Biochemist: The target is a PWWP domain-containing protein from Euteleostomi: SSHSECSSTETFDLPPPGDPPSSSSAPPPAPPSSFSVFSKSVSKCLLPDGRTVCVGDIVWAKIYGFPWWPARVLGITVARRGDTGLAVRQEARVSWFGSPTTSFLPLAQLSPFLETFQSRFDKKRKGPYRRAIAEAASAAKQLTPEVRALLTQFET

The starting minibinder is: GEEEEEERLRRRIRRLARRLVRIKVRIERLLADPGVSDESKEELEMMLREMGAMFNMLKIGEPSREIVRVLRRYIRRLRRKIAEIEAQ

The two are predicted to dock like this:
Amino acid sequence: SSHSECSSTETFDLPPPGDPPSSSSAPPPAPPSSFSVFSKSVSKCLLPDGRTVCVGDIVWAKIYGFPWWPARVLGITVARRGDTGLAVRQEARVSWFGSPTTSFLPLAQLSPFLETFQSRFDKKRKGPYRRAIAEAASAAKQLTPEVRALLTQFET
Amino acid sequence: GEEEEEERLRRRIRRLARRLVRIKVRIERLLADPGVSDESKEELEMMLREMGAMFNMLKIGEPSREIVRVLRRYIRRLRRKIAEIEAQ
């Protein structure tokens, strides 16, 4: 946490990146005012609402102009600035239900599938959405009574 | 009739998708520009991810007037954001 961020204060003990790179700075000199970004795969992370998302979870995912759409989390990546350690990108690779495609989305655009089903589910949508919902519900394995009831009403 | 309207919508969507591809190229050029700030590069990276997801969602749905409206608004939003970054 902040003590880890205080370890970036210890970077003052590191060799100045610009000096010893008299030879090494030639090949990979840091651009002026530019910073390296390092990515790390994690198995779980917090969503903005405080709930945890894990690799393998089924989620709602929001894309501009489309309804919240069900997807499975295939991986989670946190990208951090090397100079500050601050996360500049927290994203998931998701597999869309109803399609053989995958996308990268910020964690902020995800919502837990079963826990937020009532608020995210659009019972008025049909066609490919219906197929995607059916696939996600089948994959969820353990539906709550509330979700099961909503899905029953969703039938033709 | 219905078949002709659907084909017209497909042509509109295809045209709009080509505009998105051109926008993608502009974003990639800005990402390679050392004069663009780290904060702006992060915004541009997120825009590329969003565009990729938009393309994938377009593959799922049927053509519709709603999708055409969404794409037009999305393109305007992207162009505005890019213009703001280019003005820096």

Structural biologist: Every structure here is predicted, and the binding outcomes are computed from those models rather than measured.

Biochemist: What does E42F/I67A do to the binder?

Structural biologist: It is predicted to stabilize the complex and becomes the reference, the design we build on and compare against. In helix 2, position 42 trades a salt bridge with target R89 for packing against target F35, V37 and V88, a nonpolar patch that should suit an aromatic ring. In helix 3, I67 has no steady contact and A67 only grazes target G65. The pose shifts, and neither substitution can be credited alone.

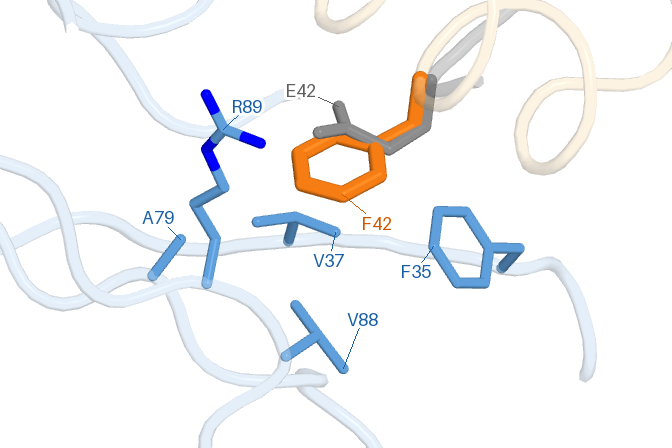
E42F near target F35, V37 and V88, with the old binder overlaid on the new pose, the old side chain gray, the new orange and the target blue. Each close-up shows one of several predicted models, with close polar atoms joined by dashes; the description keeps to bonds found in a majority of the models.

Biochemist: And F42L/G52E?

Structural biologist: Computed binding holds level, so the reference stays. L42 keeps target F35 and V88, loses V37 and hydrogen-bonds through its backbone to R89. E52, also in helix 2, finds no steady partner. New contacts, including a salt bridge from binder E39 to target R81, may offset the smaller side chain.

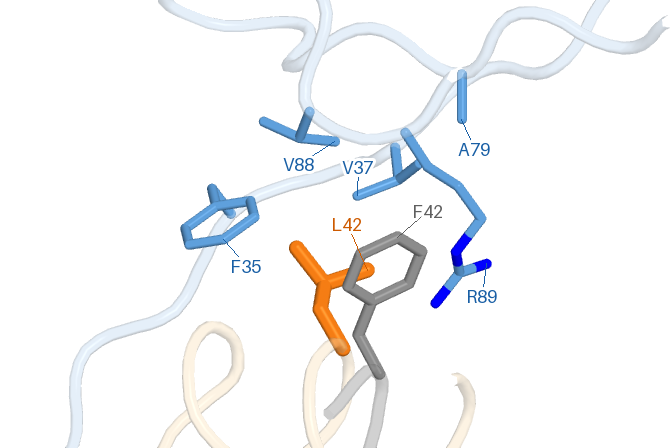
F42L beside target F35, V37, V88 and R89.

Biochemist: What about E39M/R49I/E62D?

Structural biologist: Computed binding goes down sharply, and no reliable pose emerges. In the reference, R49 of helix 2 lies against target F104 and forms a salt bridge with target E91, which isoleucine cannot make. However, binder E39 touches target F35 and loop residue E62 touches target P128, so any of these substitutions could contribute.

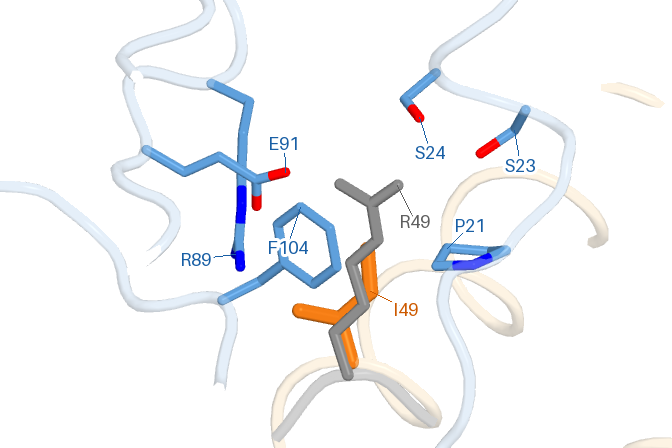
R49I overlaid on the earlier pose, near target E91 and F104.

Biochemist: How does R14V/K59T/I60L fare?

Structural biologist: Predicted stability is essentially unchanged, and the reference stands. Binder positions 14, in helix 1, and 59, in helix 2, have no lasting target contact before or after. L60 meets target W69, W96 and S99 just as the similarly nonpolar isoleucine does.

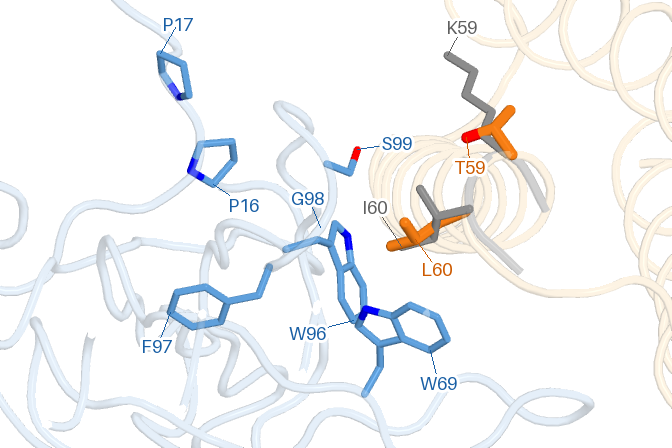
I60L and K59T with target W69, W96 and S99.

Biochemist: What happens with F42L/R49F?

Structural biologist: This candidate is predicted to destabilize the complex severely, leaving its placement uncertain. F42L is tolerated alongside G52E, so suspicion falls on R49F. A ring might still reach target F104, but it has no charge to pair with target E91.

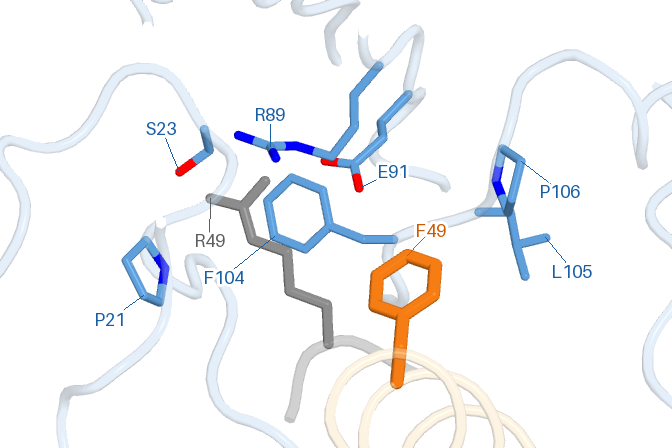
R49F with target R89, E91 and F104.

Biochemist: And E39F/R49Y/M57K?

Structural biologist: Computed binding drops steeply, with no dependable pose. Tyrosine also lacks the charge of binder R49, while lysine puts a charge where M57, in helix 2, nestles among target I63, F66, W69 and W96. Either could be costly, and the effect of E39F cannot be separated.

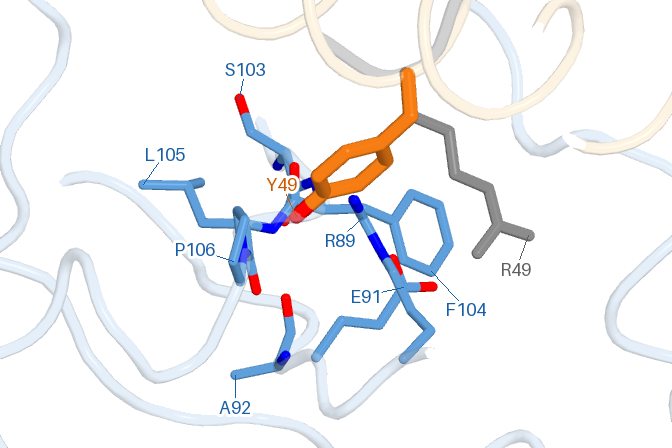
R49Y superimposed on the earlier pose, beside target E91 and F104.

Biochemist: What comes of D38E/M46V/E62Q?

Structural biologist: Computed binding goes up, making this candidate the reference. Where E62 only touches target P128, Q62 also packs against target W69 and R125. Its backbone hydrogen-bonds to R125, and it bonds to the target backbone at K126 and Y129, plausibly because an amide can donate hydrogen bonds as well as accept them. In helix 2, E38 loosens its contact with target F35, and V46 retains target R89. The shifted pose adds a salt bridge from binder E50 to target R89, so the gain may have several sources.

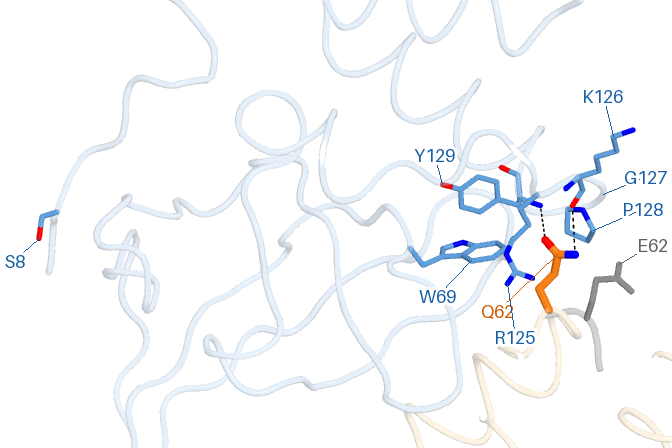
E62Q among target W69, R125, K126, P128 and Y129.

Biochemist: How about E39R/N56G/L58R, all in helix 2?

Structural biologist: They are predicted to destabilize the complex greatly. N56 rests on target T101 and hydrogen-bonds to S103 and the T102 backbone, whereas glycine offers only a backbone bond to T101 and may weaken the helix. R58 nearly loses leucine's contact with target F66, although R39 keeps target F35.

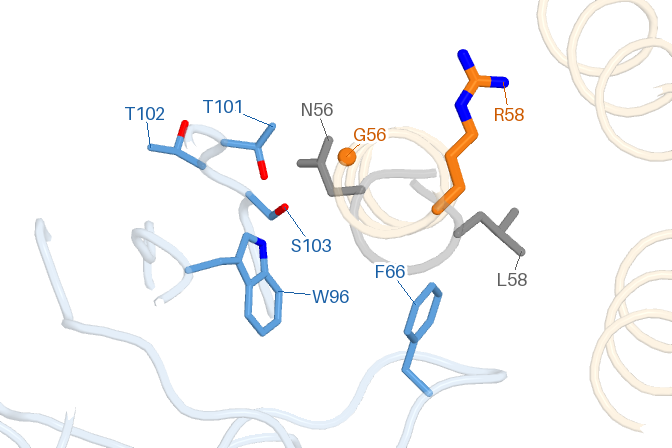
N56G and L58R with target F66, T101, T102 and S103.

Biochemist: What does E39Y/R49E/Q62F give?

Structural biologist: A large fall in computed binding, without a trustworthy pose. Judging from the reference, E49 would face the like charge of target E91, and F62 could not make glutamine's side-chain hydrogen bonds.

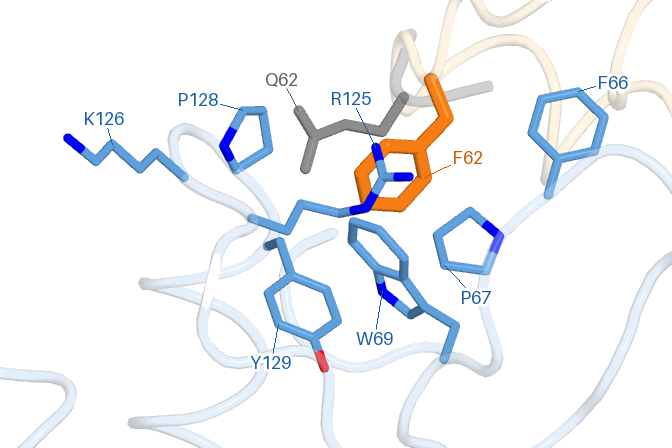
Q62F laid onto the earlier pose, near target W69, R125 and Y129.

Biochemist: And M54F/M57Y/V70R?

Structural biologist: Computed binding goes far down. Yet in helix 2, F54 adds target Y64 to methionine's I63 and F66, and Y57 keeps its neighbors while adding target P67. In helix 3, R70 loses valine's contact with target Y64, and binder Q62 and S64 lose hydrogen bonds to target Y129 and G65. Perhaps the bulkier rings gain contacts at the binder loop's expense.

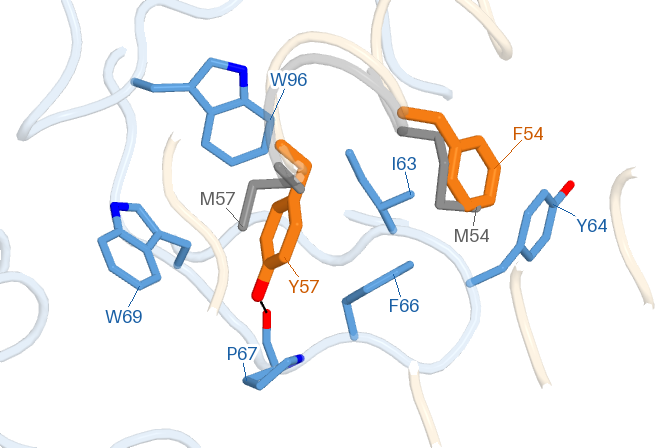
M57Y and M54F among target I63, Y64, F66, P67, W69 and W96.

Biochemist: What about E38R/A53M?

Structural biologist: The pair is predicted to destabilize the complex strongly, and the binder cannot be placed with confidence. E38 only brushes target F35, whereas A53, in helix 2, sits against target I63. Methionine may simply need too much room there.

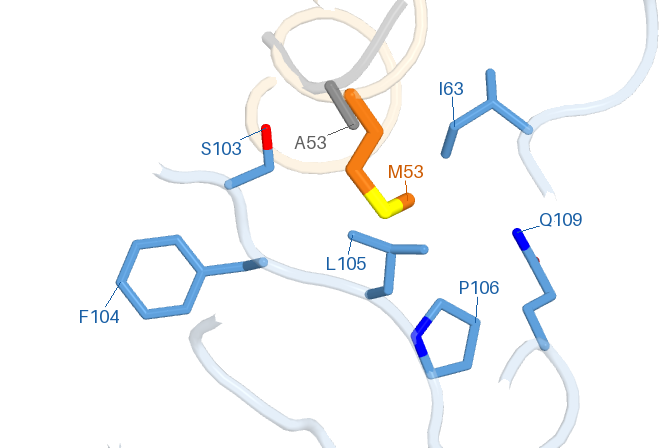
A53M overlaid on the earlier pose, beside target I63, S103 and L105.

Biochemist: And A53V/M54P?

Structural biologist: Computed binding goes down heavily. V53 keeps target I63 and adds S103, but P54 loses target F66 and scarcely reaches I63. Proline lacks the backbone hydrogen a helix needs, so distortion of helix 2 could explain the shifted pose, whatever valine contributes.

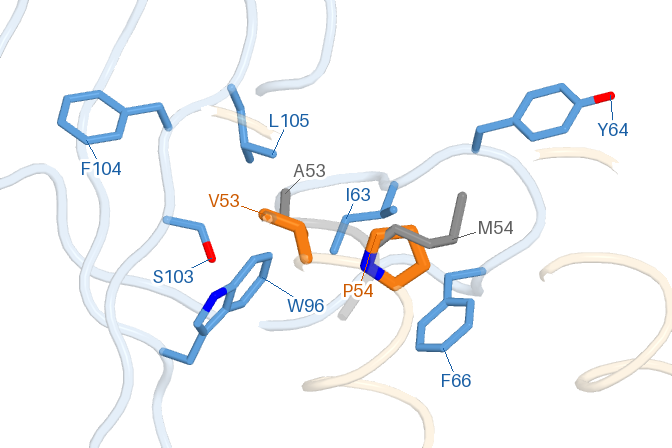
A53V and M54P with target I63, F66 and S103.

Biochemist: How does E50D/I60K turn out?

Structural biologist: Computed binding plunges, and no pose is convincing. The shorter D50 may fall short of target R89, while K60 brings a charge to where isoleucine packs against target W69 and S99.

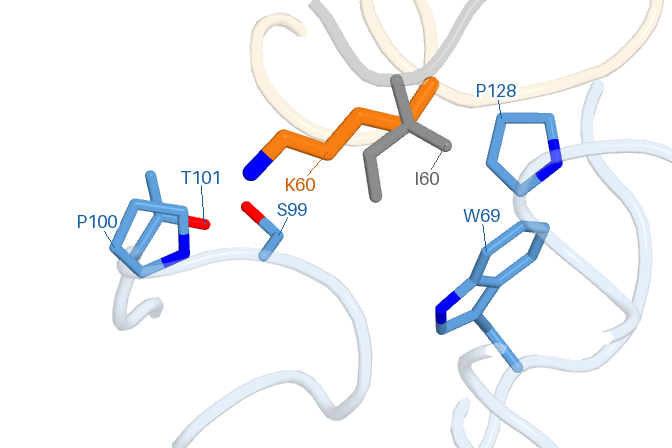
I60K placed on the earlier pose, near target W69 and S99.

Biochemist: What of A53T/M57I/L58F?

Structural biologist: This candidate is predicted to destabilize the complex substantially. T53 swaps target I63 for a hydrogen bond to the F104 backbone, I57 loses target W69 and W96, and F58 leaves target F66. Branched isoleucine probably cannot match methionine's reach into the aromatic pocket.

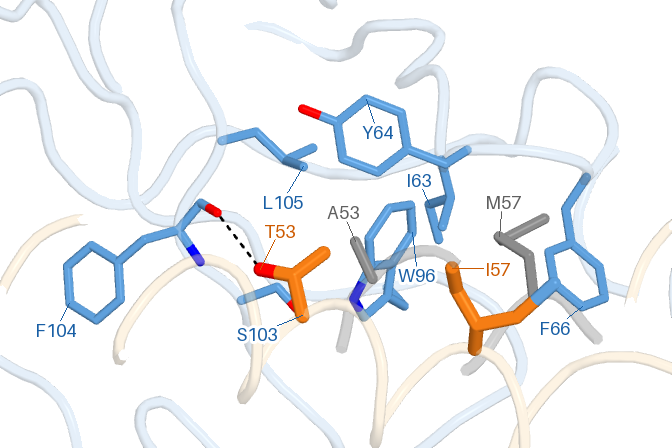
M57I and A53T with target I63, F66, W96 and F104.

Biochemist: And N56M/A67K?

Structural biologist: Computed binding falls a long way. M56 still touches target T101 but forfeits the hydrogen bonds to T102 and S103, suggesting that packing alone is insufficient. K67 also loses alanine's contact with target G65, so the cause may be shared.

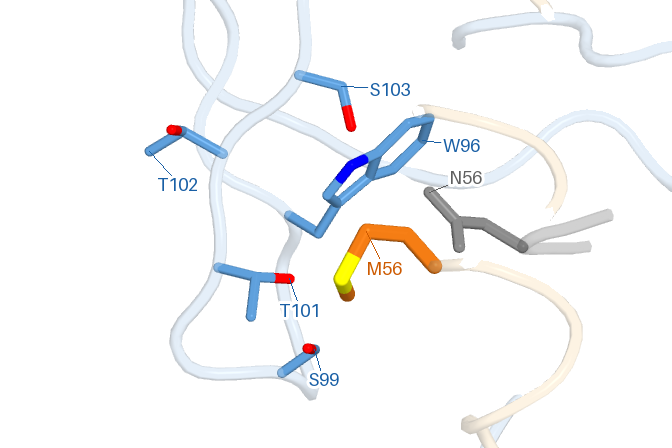
N56M beside target T101, T102 and S103.

Biochemist: What does V21I/K59A/Q62E do?

Structural biologist: It leaves computed binding about the same, and the reference is kept. Binder positions 21, in helix 1, and 59 have no steady partners either way. E62 retains glutamine's packing and its bond to the target Y129 backbone. A new salt bridge with target R125 may compensate for the hydrogen bonding it gives up.

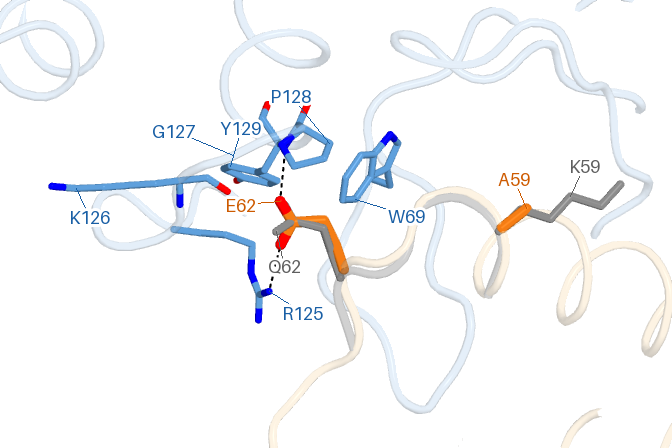
Q62E and K59A with target W69, R125, K126 and Y129.

Biochemist: And A53L/P63V/A67V?

Structural biologist: Together they are predicted to destabilize the complex sharply. L53 reaches target W96 and S103 as well as I63, V63 in the loop loses target F66, and V67 moves from target G65 to F66. Binder M54, L58 and Q62 also lose contacts, as though the larger side chains push the binder out of position.

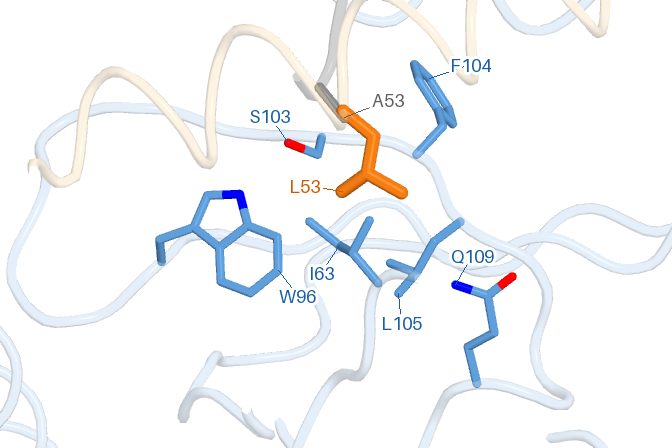
A53L near target I63, W96 and S103, with the old binder overlaid on the new pose.

Biochemist: Which design comes out best overall?

Structural biologist: The one carrying D38E/E42F/M46V/E62Q/I67A, with higher computed binding than the start: GEEEEEERLRRRIRRLARRLVRIKVRIERLLADPGVSEESKFELEVMLREMGAMFNMLKIGQPSREAVRVLRRYIRRLRRKIAEIEAQ

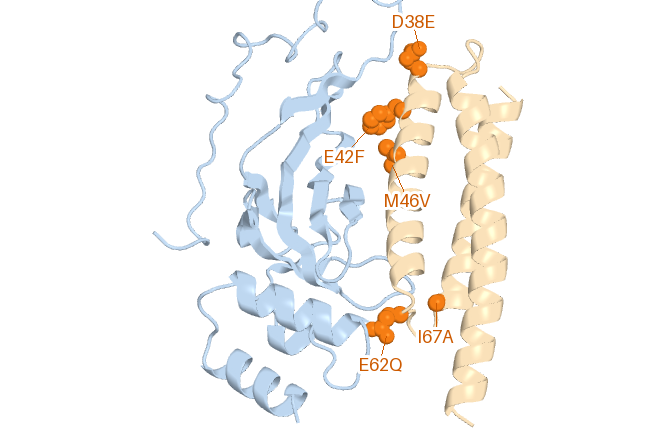
The final complex, with the target pale blue, the binder pale orange and side chains that differ from the start as orange spheres.

Biochemist: So what does this target want from a binder?

Structural biologist: The predictions favor a helix 2 that combines nonpolar packing with well-placed polar groups, though each preference is inferred from grouped substitutions. That means phenylalanine or leucine at 42 against target F35 and V88, methionine at 57 in the aromatic pocket, M54 and L58 against target F66, and isoleucine or leucine at 60 against target W69. The favored polar partners are R49 for target E91, E50 for target R89, N56 for target T102 and S103, and glutamine or glutamate at loop position 62 near target R125. Alanine suits binder positions 53 and 67. The models argue against enlarging those alanines, removing the charge at 49 or the amide at 56, putting proline in helix 2, or placing positive charges at 57, 58 or 60.